Biochemist: Which surface does the binder cover? The target is the membrane-bound lysozyme inhibitor of c-type lysozyme from an unclassified Synechococcus, and the design is an 89-residue minibinder.

Target sequence: MLRCLAAAALLGGLSSSLLCLKAEELSLQKESSSSYRCSGGEQLEATYYGLRDGSLAFVRLRLPDGRQLTLPQISSASGARFSADSKFTWWIKGNSGFLQQRDSHGKWNVTLKDCDSVT

Starting binder: NRMEAIGALGMYLLGKEPGDVSDEEMEIAFLLLIAFLRHLARRIREDPSVSGEEKREHRRIIREVIKRMAKRDPERFGRYLEEFKEIAQ

Here is the predicted structure of the unmutated complex.
């Protein structure tokens, strides 16, 4: 399904029915919205979205500096992990989370630590 | 991969008839597509493993997505026009 959607997007002009896309089965849900306060006093807003069938989930983050990120959910053995571009990872478990950022040397560093949900 | 899925979802929402998509859904569609376009732009500009052929394909995709966004909702697209002008050439 997701490969058909990507192919449809890339082929231009083609109808969704031509690419076997089952568009009527896709239902985007706004699942929750949470504010977090991190150990440095930083505040972060997160809005979680998913398709009803569970095939894709993502988060919209508003960072303390005002940047907004869209991070798809990726595989995680524990909690939920949202990551994109090999650059940002938002990791949550229960009411807690942290943000990692990849530096210019390829190392992942925690840049927002011990973020707890306040809502 | 997941960024391709984000782009595909954005394109799916963008392709809905005007009566079948709310203003909020169209905003989400644009935000997903902008995230996808930024992903492709970063791969072009910063990823040394991306071949010249892949860069050309990424630029083609960027041009196509931008064209569809501009056609679908030109006022909303105008907020992002300058960001992608150069990379889409």
């Amino acid at each position: 399904m997701l490969r058909c959607l990507a192919a449809a997007a890339l082929l231009g002009g083609l109808s969704s029915s031509l690419l076997c896309l089952k568009a009527e089965e896709l239902s985007l849900q706004k699942e929750s919205s949470s504010s977090y306060r991190c150990s440095g006093g930083e505040q972060l807003e997160a809005t979680y979205y998913g398709l009803r069938d569970g095939s894709l989930a993502f988060v919209r983050l508003r960072l303390p500096d005002g940047r907004q990120l869209t991070l798809p959910q990726i595989s995680s053995a524990s909690g939920a992990r949202f990551s994109a571009d090999s650059k940002f990872t938002w990791w949550i478990k229960g009411n807690s989370g942290f943000l990692q950022q990849r530096d210019s040397h390829g190392k992942w560093n925690v840049t927002l630590k011990d973020c707890d949900s306040v809502t | 991969n997941r960024m391709e899925a984000i782009g595909a979802l954005g394109m799916y929402l963008l392709g809905k008839e005007p009566g079948d998509v709310s203003d909020e859904e169209m905003e989400i569609a644009f935000l997903l597509l902008i995230a996808f376009l930024r992903h492709l732009a970063r791969r072009i500009r910063e990823d040394p493993s991306v071949s010249g052929e892949e860069k050309r394909e990424h630029r083609r995709i960027i041009r196509e997505v931008i064209k569809r966004m501009a056609k679908r909702d030109p006022e909303r697209f105008g907020r992002y026009l300058e960001e992608f002008k150069e990379i889409a050439q």

Structural biologist: Mainly a set of strands and adjoining loops. Binder helices 1 and 2 cover a hydrophobic patch that includes the target's Leu51, Leu56, Phe58 and Pro72, and reach its charged Arg60 and Asp85. Every structure and binding effect we discuss is computed, not measured.

Biochemist: The starting design is our incumbent, then. What does L31F do?

Structural biologist: Computed binding goes down sharply. Leu31, on binder helix 2, rests against target Arg60, while the phenylalanine candidate has no reliable placement. The rigid ring may fit poorly there, but that is an inference.

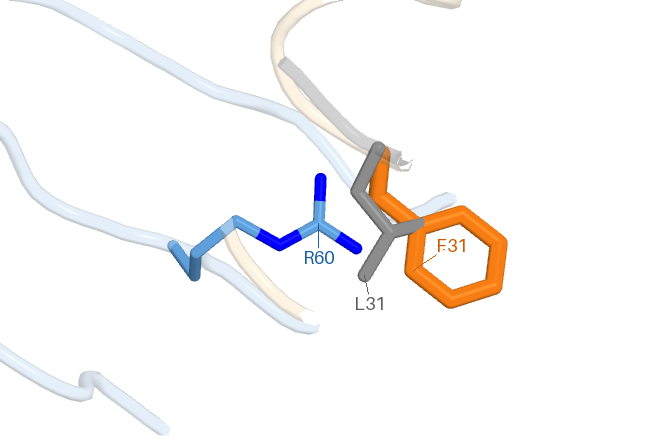
L31F laid onto the incumbent's pose, with the old side chain gray, the new one orange and target Arg60 blue. Each close-up shows one of several predicted models, with close polar atoms joined by dashes; the text counts only contacts that most of the models share.

Biochemist: What about L9A with A35Y?

Structural biologist: The pair is predicted to be strongly deleterious. Binder Leu9, on helix 1, contacts target Leu51 and Leu56, and binder Ala35, on helix 2, meets target Thr70. The candidate's position is uncertain, so I cannot separate lost hydrophobic contact at one site from possible crowding at the other.

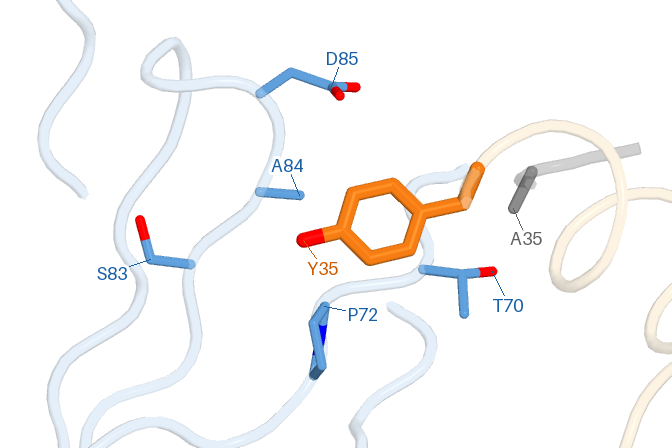
A35Y with target Thr70, Pro72, Ser83, Ala84 and Asp85.

Biochemist: And I28A?

Structural biologist: Computed binding drops steeply. Ile28 of binder helix 2 sits against target Leu28 and Tyr49. With alanine, no dependable arrangement emerges, plausibly because a methyl group cannot fill the same space.

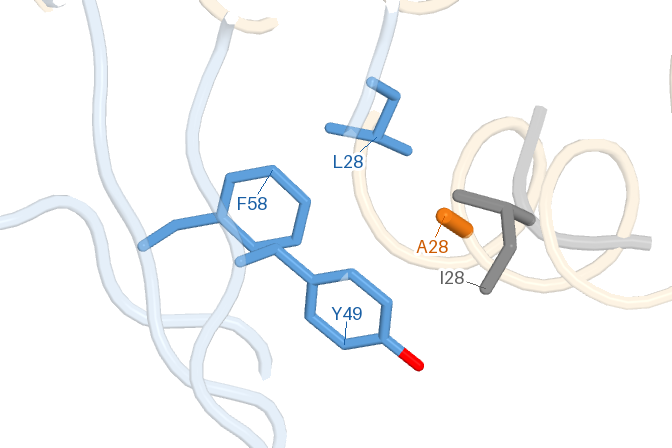
I28A with target Leu28, Tyr49 and Phe58.

Biochemist: How do M3Y and A35Q fare together?

Structural biologist: They are predicted to be deleterious. In the incumbent, Met3 lies against target Pro72 and Ala35 against target Thr70. Both replacements are larger and more polar, but the candidate cannot be placed with confidence, and neither can be blamed alone.

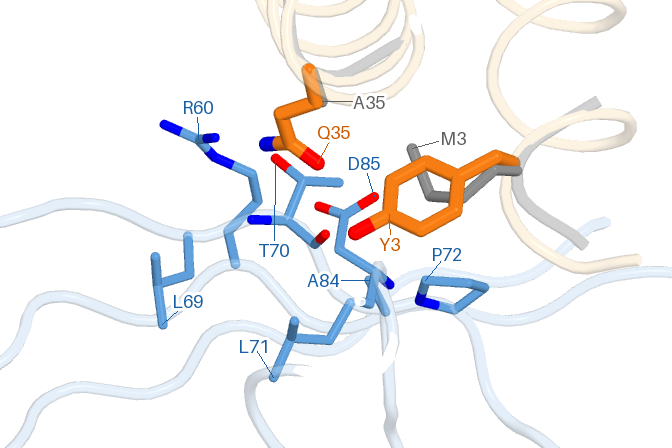
A35Q and M3Y laid onto the incumbent's pose, with target residues including Arg60, Thr70, Pro72 and Asp85.

Biochemist: What happens with M11V?

Structural biologist: Computed binding goes down. Met11, on binder helix 1, has no consistent target contact, and the valine candidate's pose is uncertain, so contacts don't explain this. Valine's lower preference for helices is one possibility.

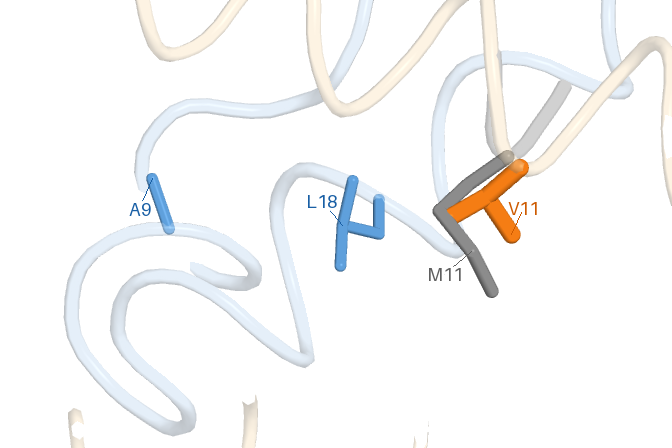
M11V with target Ala9 and Leu18.

Biochemist: And I6L combined with A35S?

Structural biologist: That is predicted to be neutral, so the incumbent stays. At binder position 6, leucine touches target Leu56, Phe58 and Pro72 just as isoleucine does, suggesting either shape can serve. Binder Ser35 only grazes target Thr70, while binder Ile28 picks up target Phe58.

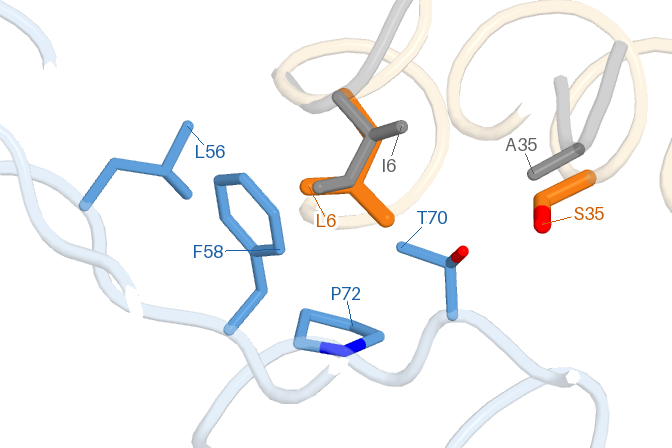
I6L and A35S with target Leu56, Phe58, Thr70 and Pro72.

Biochemist: What about L31D with I61W?

Structural biologist: Computed binding goes up greatly, and this becomes the incumbent. Where binder Leu31 simply leans on target Arg60, Asp31 forms a salt bridge with it, and also touches and hydrogen-bonds to target Thr70. On binder helix 3, Ile61 contacts target Leu10, whereas Trp61 just brushes target Leu11.

The binder also shifts. Its Glu24 gains a hydrogen bond to target Tyr49, and its Ile28 gains target Phe58 and Arg60. Its Arg2 and Met3 leave target Pro72, and its Ala5 loses its packing with target Leu56. Pairing a carboxylate with arginine is an appealing explanation, but neither mutation is isolated.

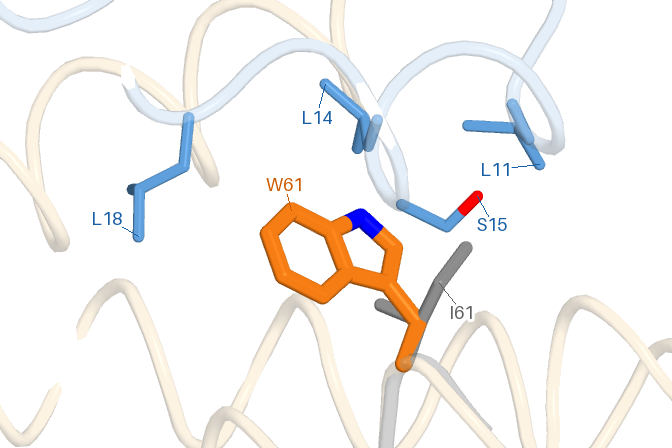
I61W, with the earlier binder laid onto the new pose, beside target Leu11, Leu14, Ser15 and Leu18.

Biochemist: With both carried forward, what does G7A do?

Structural biologist: It is predicted to be beneficial and joins the incumbent. Neither residue at this helix 1 position contacts the target steadily. The pose moves, and binder Arg42 loses a hydrogen bond to the backbone of target Asp85, so contacts don't account for the gain. Alanine may stabilize the helix relative to flexible glycine.

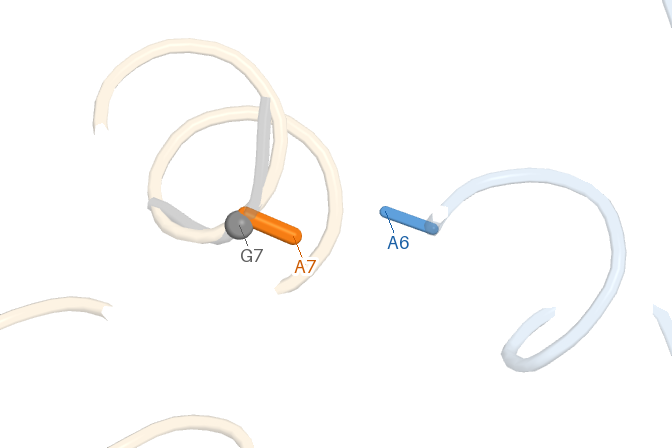
G7A with target Ala6.

Biochemist: How does L13T compare?

Structural biologist: Computed binding falls. Binder Leu13 lightly touches target Leu28, while threonine finds no steady partner. In the altered pose, binder Leu32 gains target Phe58, but binder Leu9 loses target Leu56 and Phe58, and binder Glu24 loses a salt bridge to target Lys30. Perhaps this peripheral leucine helps position its neighbors.

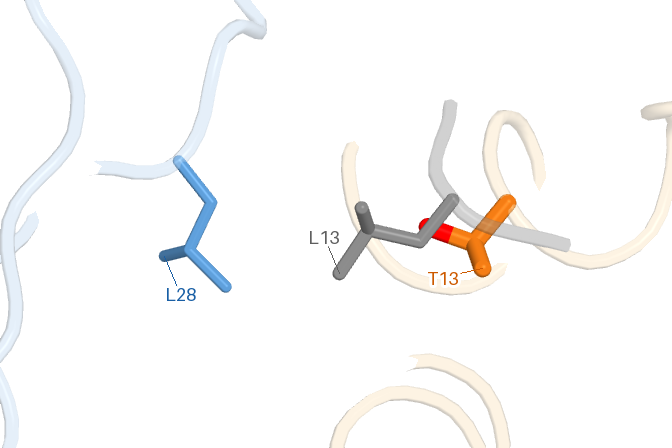
L13T with target Leu28.

Biochemist: And R38Y?

Structural biologist: The mutation is predicted to be deleterious. Arg38, on binder helix 2, lies against target Asp85 and forms a salt bridge with it. Tyrosine keeps the contact as the pose shifts, but lacks the charge, which probably explains the cost.

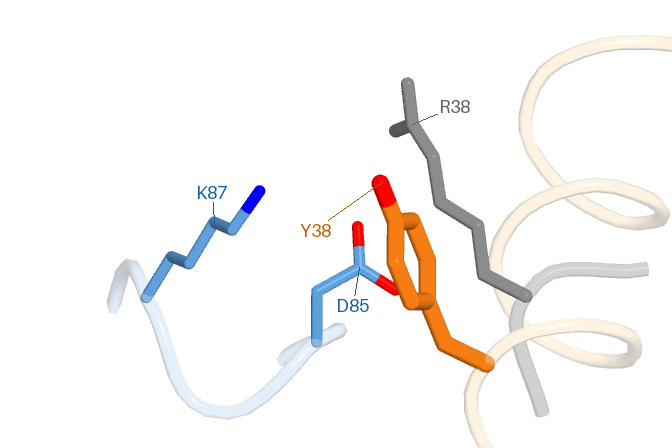
R38Y with target Asp85 and Lys87.

Biochemist: What comes of L9R plus E64D?

Structural biologist: Computed binding goes far down. The incumbent's Leu9 nestles among target Leu26, Leu51, Leu56 and Phe58. Arginine gives up the last two, reaches target Ser27 and Leu28, and hydrogen-bonds to the backbone of target Leu26. The binder moves, and its Arg2 gains a hydrogen bond to the backbone of target Gln73.

I suspect those bonds cannot replace the hydrophobic fit. Binder position 64 has no steady contact before or after, though E64D could still contribute.

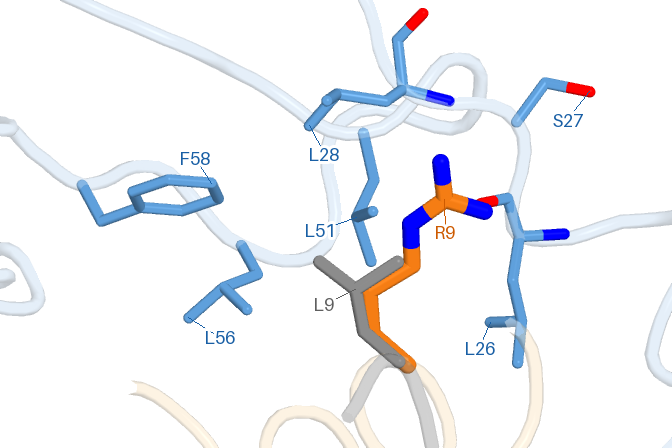
L9R with target Leu26, Ser27, Leu28, Leu51, Leu56 and Phe58.

Biochemist: Suppose Y12F accompanies R38Y?

Structural biologist: Together they are predicted to be strongly deleterious. Binder Phe12 keeps tyrosine's contact with target Leu26 and adds target Leu5 and Ala23. Binder Tyr38 again touches target Asp85 without a salt bridge, now hydrogen-bonding to target Lys87. As the pose changes, binder Arg42 leaves target Asp85, binder Trp61 meets target Leu10, and binder Arg2 bonds to the backbone of target Gln73.

The loss exceeds that of R38Y alone, suggesting Y12F adds a cost in this combination, though its contacts don't show why.

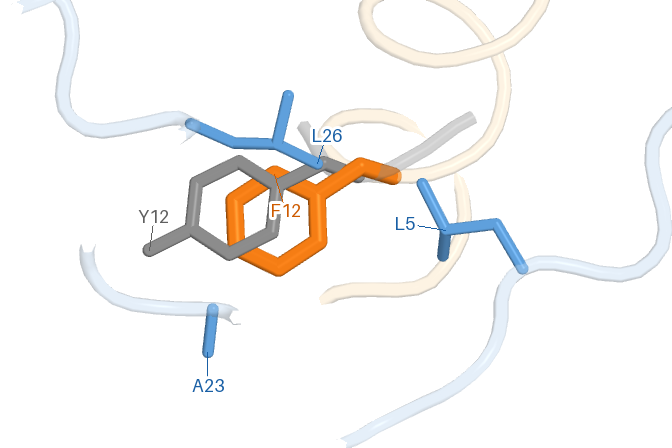
Y12F with target Leu5, Ala23 and Leu26.

Biochemist: What does E27P do?

Structural biologist: Computed binding goes down. Binder Glu27 forms a salt bridge with target Arg60, which proline scarcely reaches. The binder shifts, bringing its Leu32 against target Thr70. Both the lost charge and proline's tendency to disturb helices could matter.

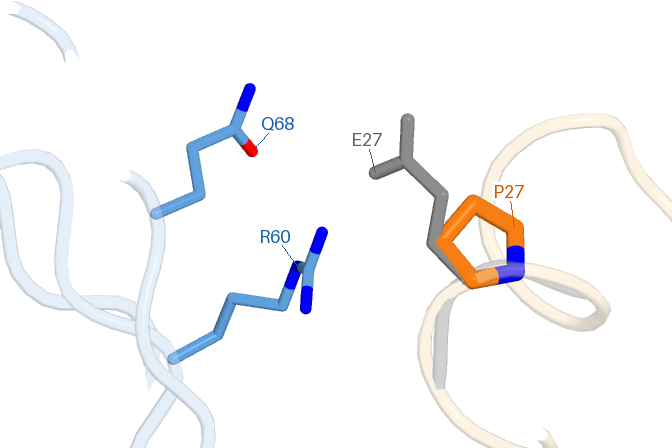
E27P with target Arg60 and Gln68.

Biochemist: And A5K?

Structural biologist: Computed binding is essentially unchanged, and the incumbent keeps alanine. Binder Ala5 skims target Ser55 and Leu56, while lysine lies along target Leu51 and Leu56. There seems to be room for a longer side chain, without a clear reward.

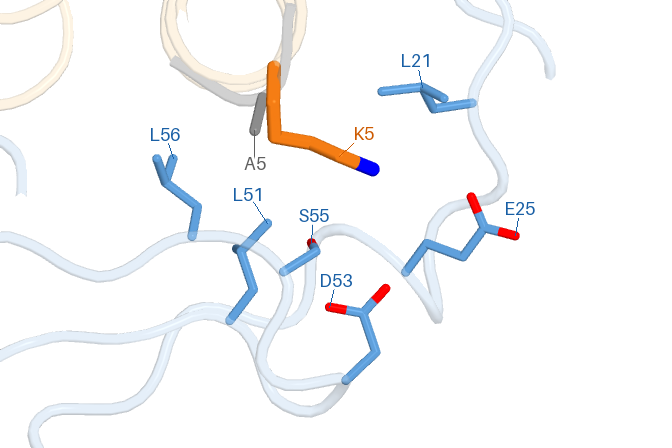
A5K with target residues including Leu51, Asp53, Ser55 and Leu56.

Biochemist: How about A35I?

Structural biologist: Computed binding goes up, making this the incumbent. Binder Ala35 by now only grazes target Asp85, whereas isoleucine settles against target Pro72 and Ala84. Binder Ala5 also gains firmer contact with target Ser55. The branched hydrocarbon probably fills space that alanine leaves empty.

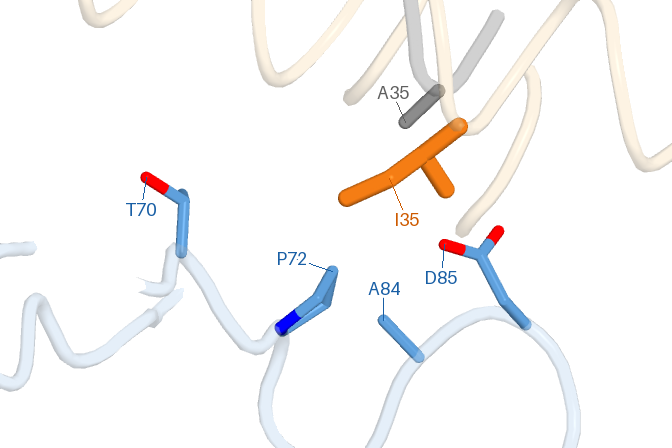
A35I with target Thr70, Pro72, Ala84 and Asp85.

Biochemist: What is the effect of E57R?

Structural biologist: It is predicted to be neutral and is not carried forward. Glu57, on binder helix 3, has no steady target partner, and arginine makes only glancing contact with target Gly12. The pose shifts and binder Leu9 loses target Leu26, but the charge here appears to matter little.

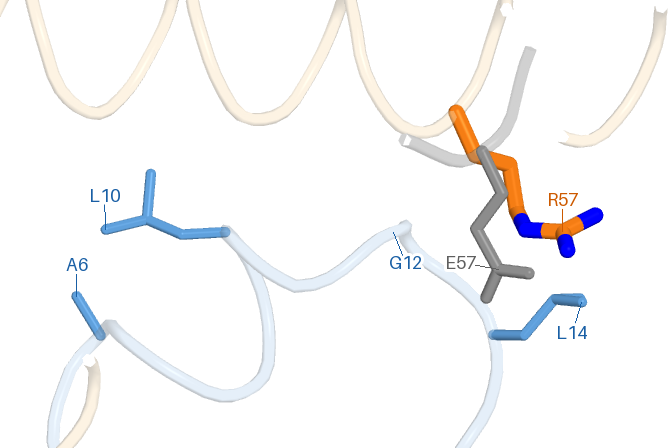
E57R with target Ala6, Leu10, Gly12 and Leu14.

Biochemist: And I28S?

Structural biologist: That one is predicted to be deleterious. Binder Ile28 spans target Tyr49, Phe58 and Arg60, and serine retains only Phe58. In the shifted pose, binder Ala5 loses target Ser55 and Leu56, and binder Leu9 loses target Phe58. Binder Leu32 gains target Thr70, and binder Trp61 and Glu64 gain target Leu10, apparently without compensating. Like I28A, this suggests a need for hydrophobic bulk.

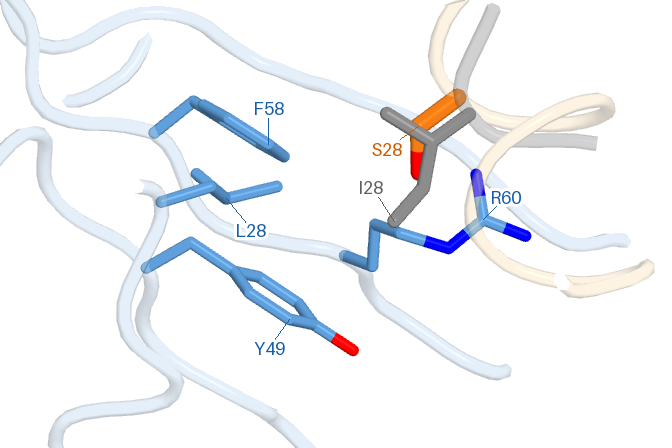
I28S with target Leu28, Tyr49, Phe58 and Arg60.

Biochemist: Which candidate ranks highest overall?

Structural biologist: The one carrying G7A, L31D, A35I and I61W. Its computed binding is far above the starting design's, and its interface is confidently predicted.

Its sequence is: NRMEAIAALGMYLLGKEPGDVSDEEMEIAFDLLIIFLRHLARRIREDPSVSGEEKREHRRWIREVIKRMAKRDPERFGRYLEEFKEIAQ

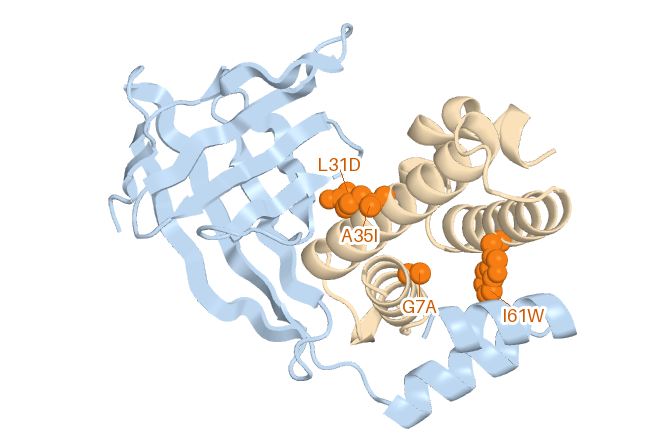
The whole final complex, with the target pale blue, the binder pale orange and side chains that differ from the start as orange spheres.

Biochemist: So what does this target want from a binder?

Structural biologist: The predictions favor a hydrophobic center, with binder Leu9 and Ile28 covering the patch around target Phe58, isoleucine or probably leucine at binder position 6, and binder Ile35 against target Pro72 and Ala84.

Around it, they favor complementary charges along helix 2: binder Glu24 for target Lys30, binder Glu27 and Asp31 for target Arg60, and binder Arg38 for target Asp85. Alanine is preferred over glycine at binder position 7. Binder Trp61 ends up against target Leu5 and Ala9, though its contribution cannot be separated from that of L31D.

On the binder, they argue against shrinking Ile28, putting phenylalanine at 31, valine at 11 or threonine at 13, and trading the salt bridges at 27 and 38 for proline and tyrosine, respectively. Replacing its Leu9 or Tyr12 also looks risky, although that evidence comes only from paired mutations.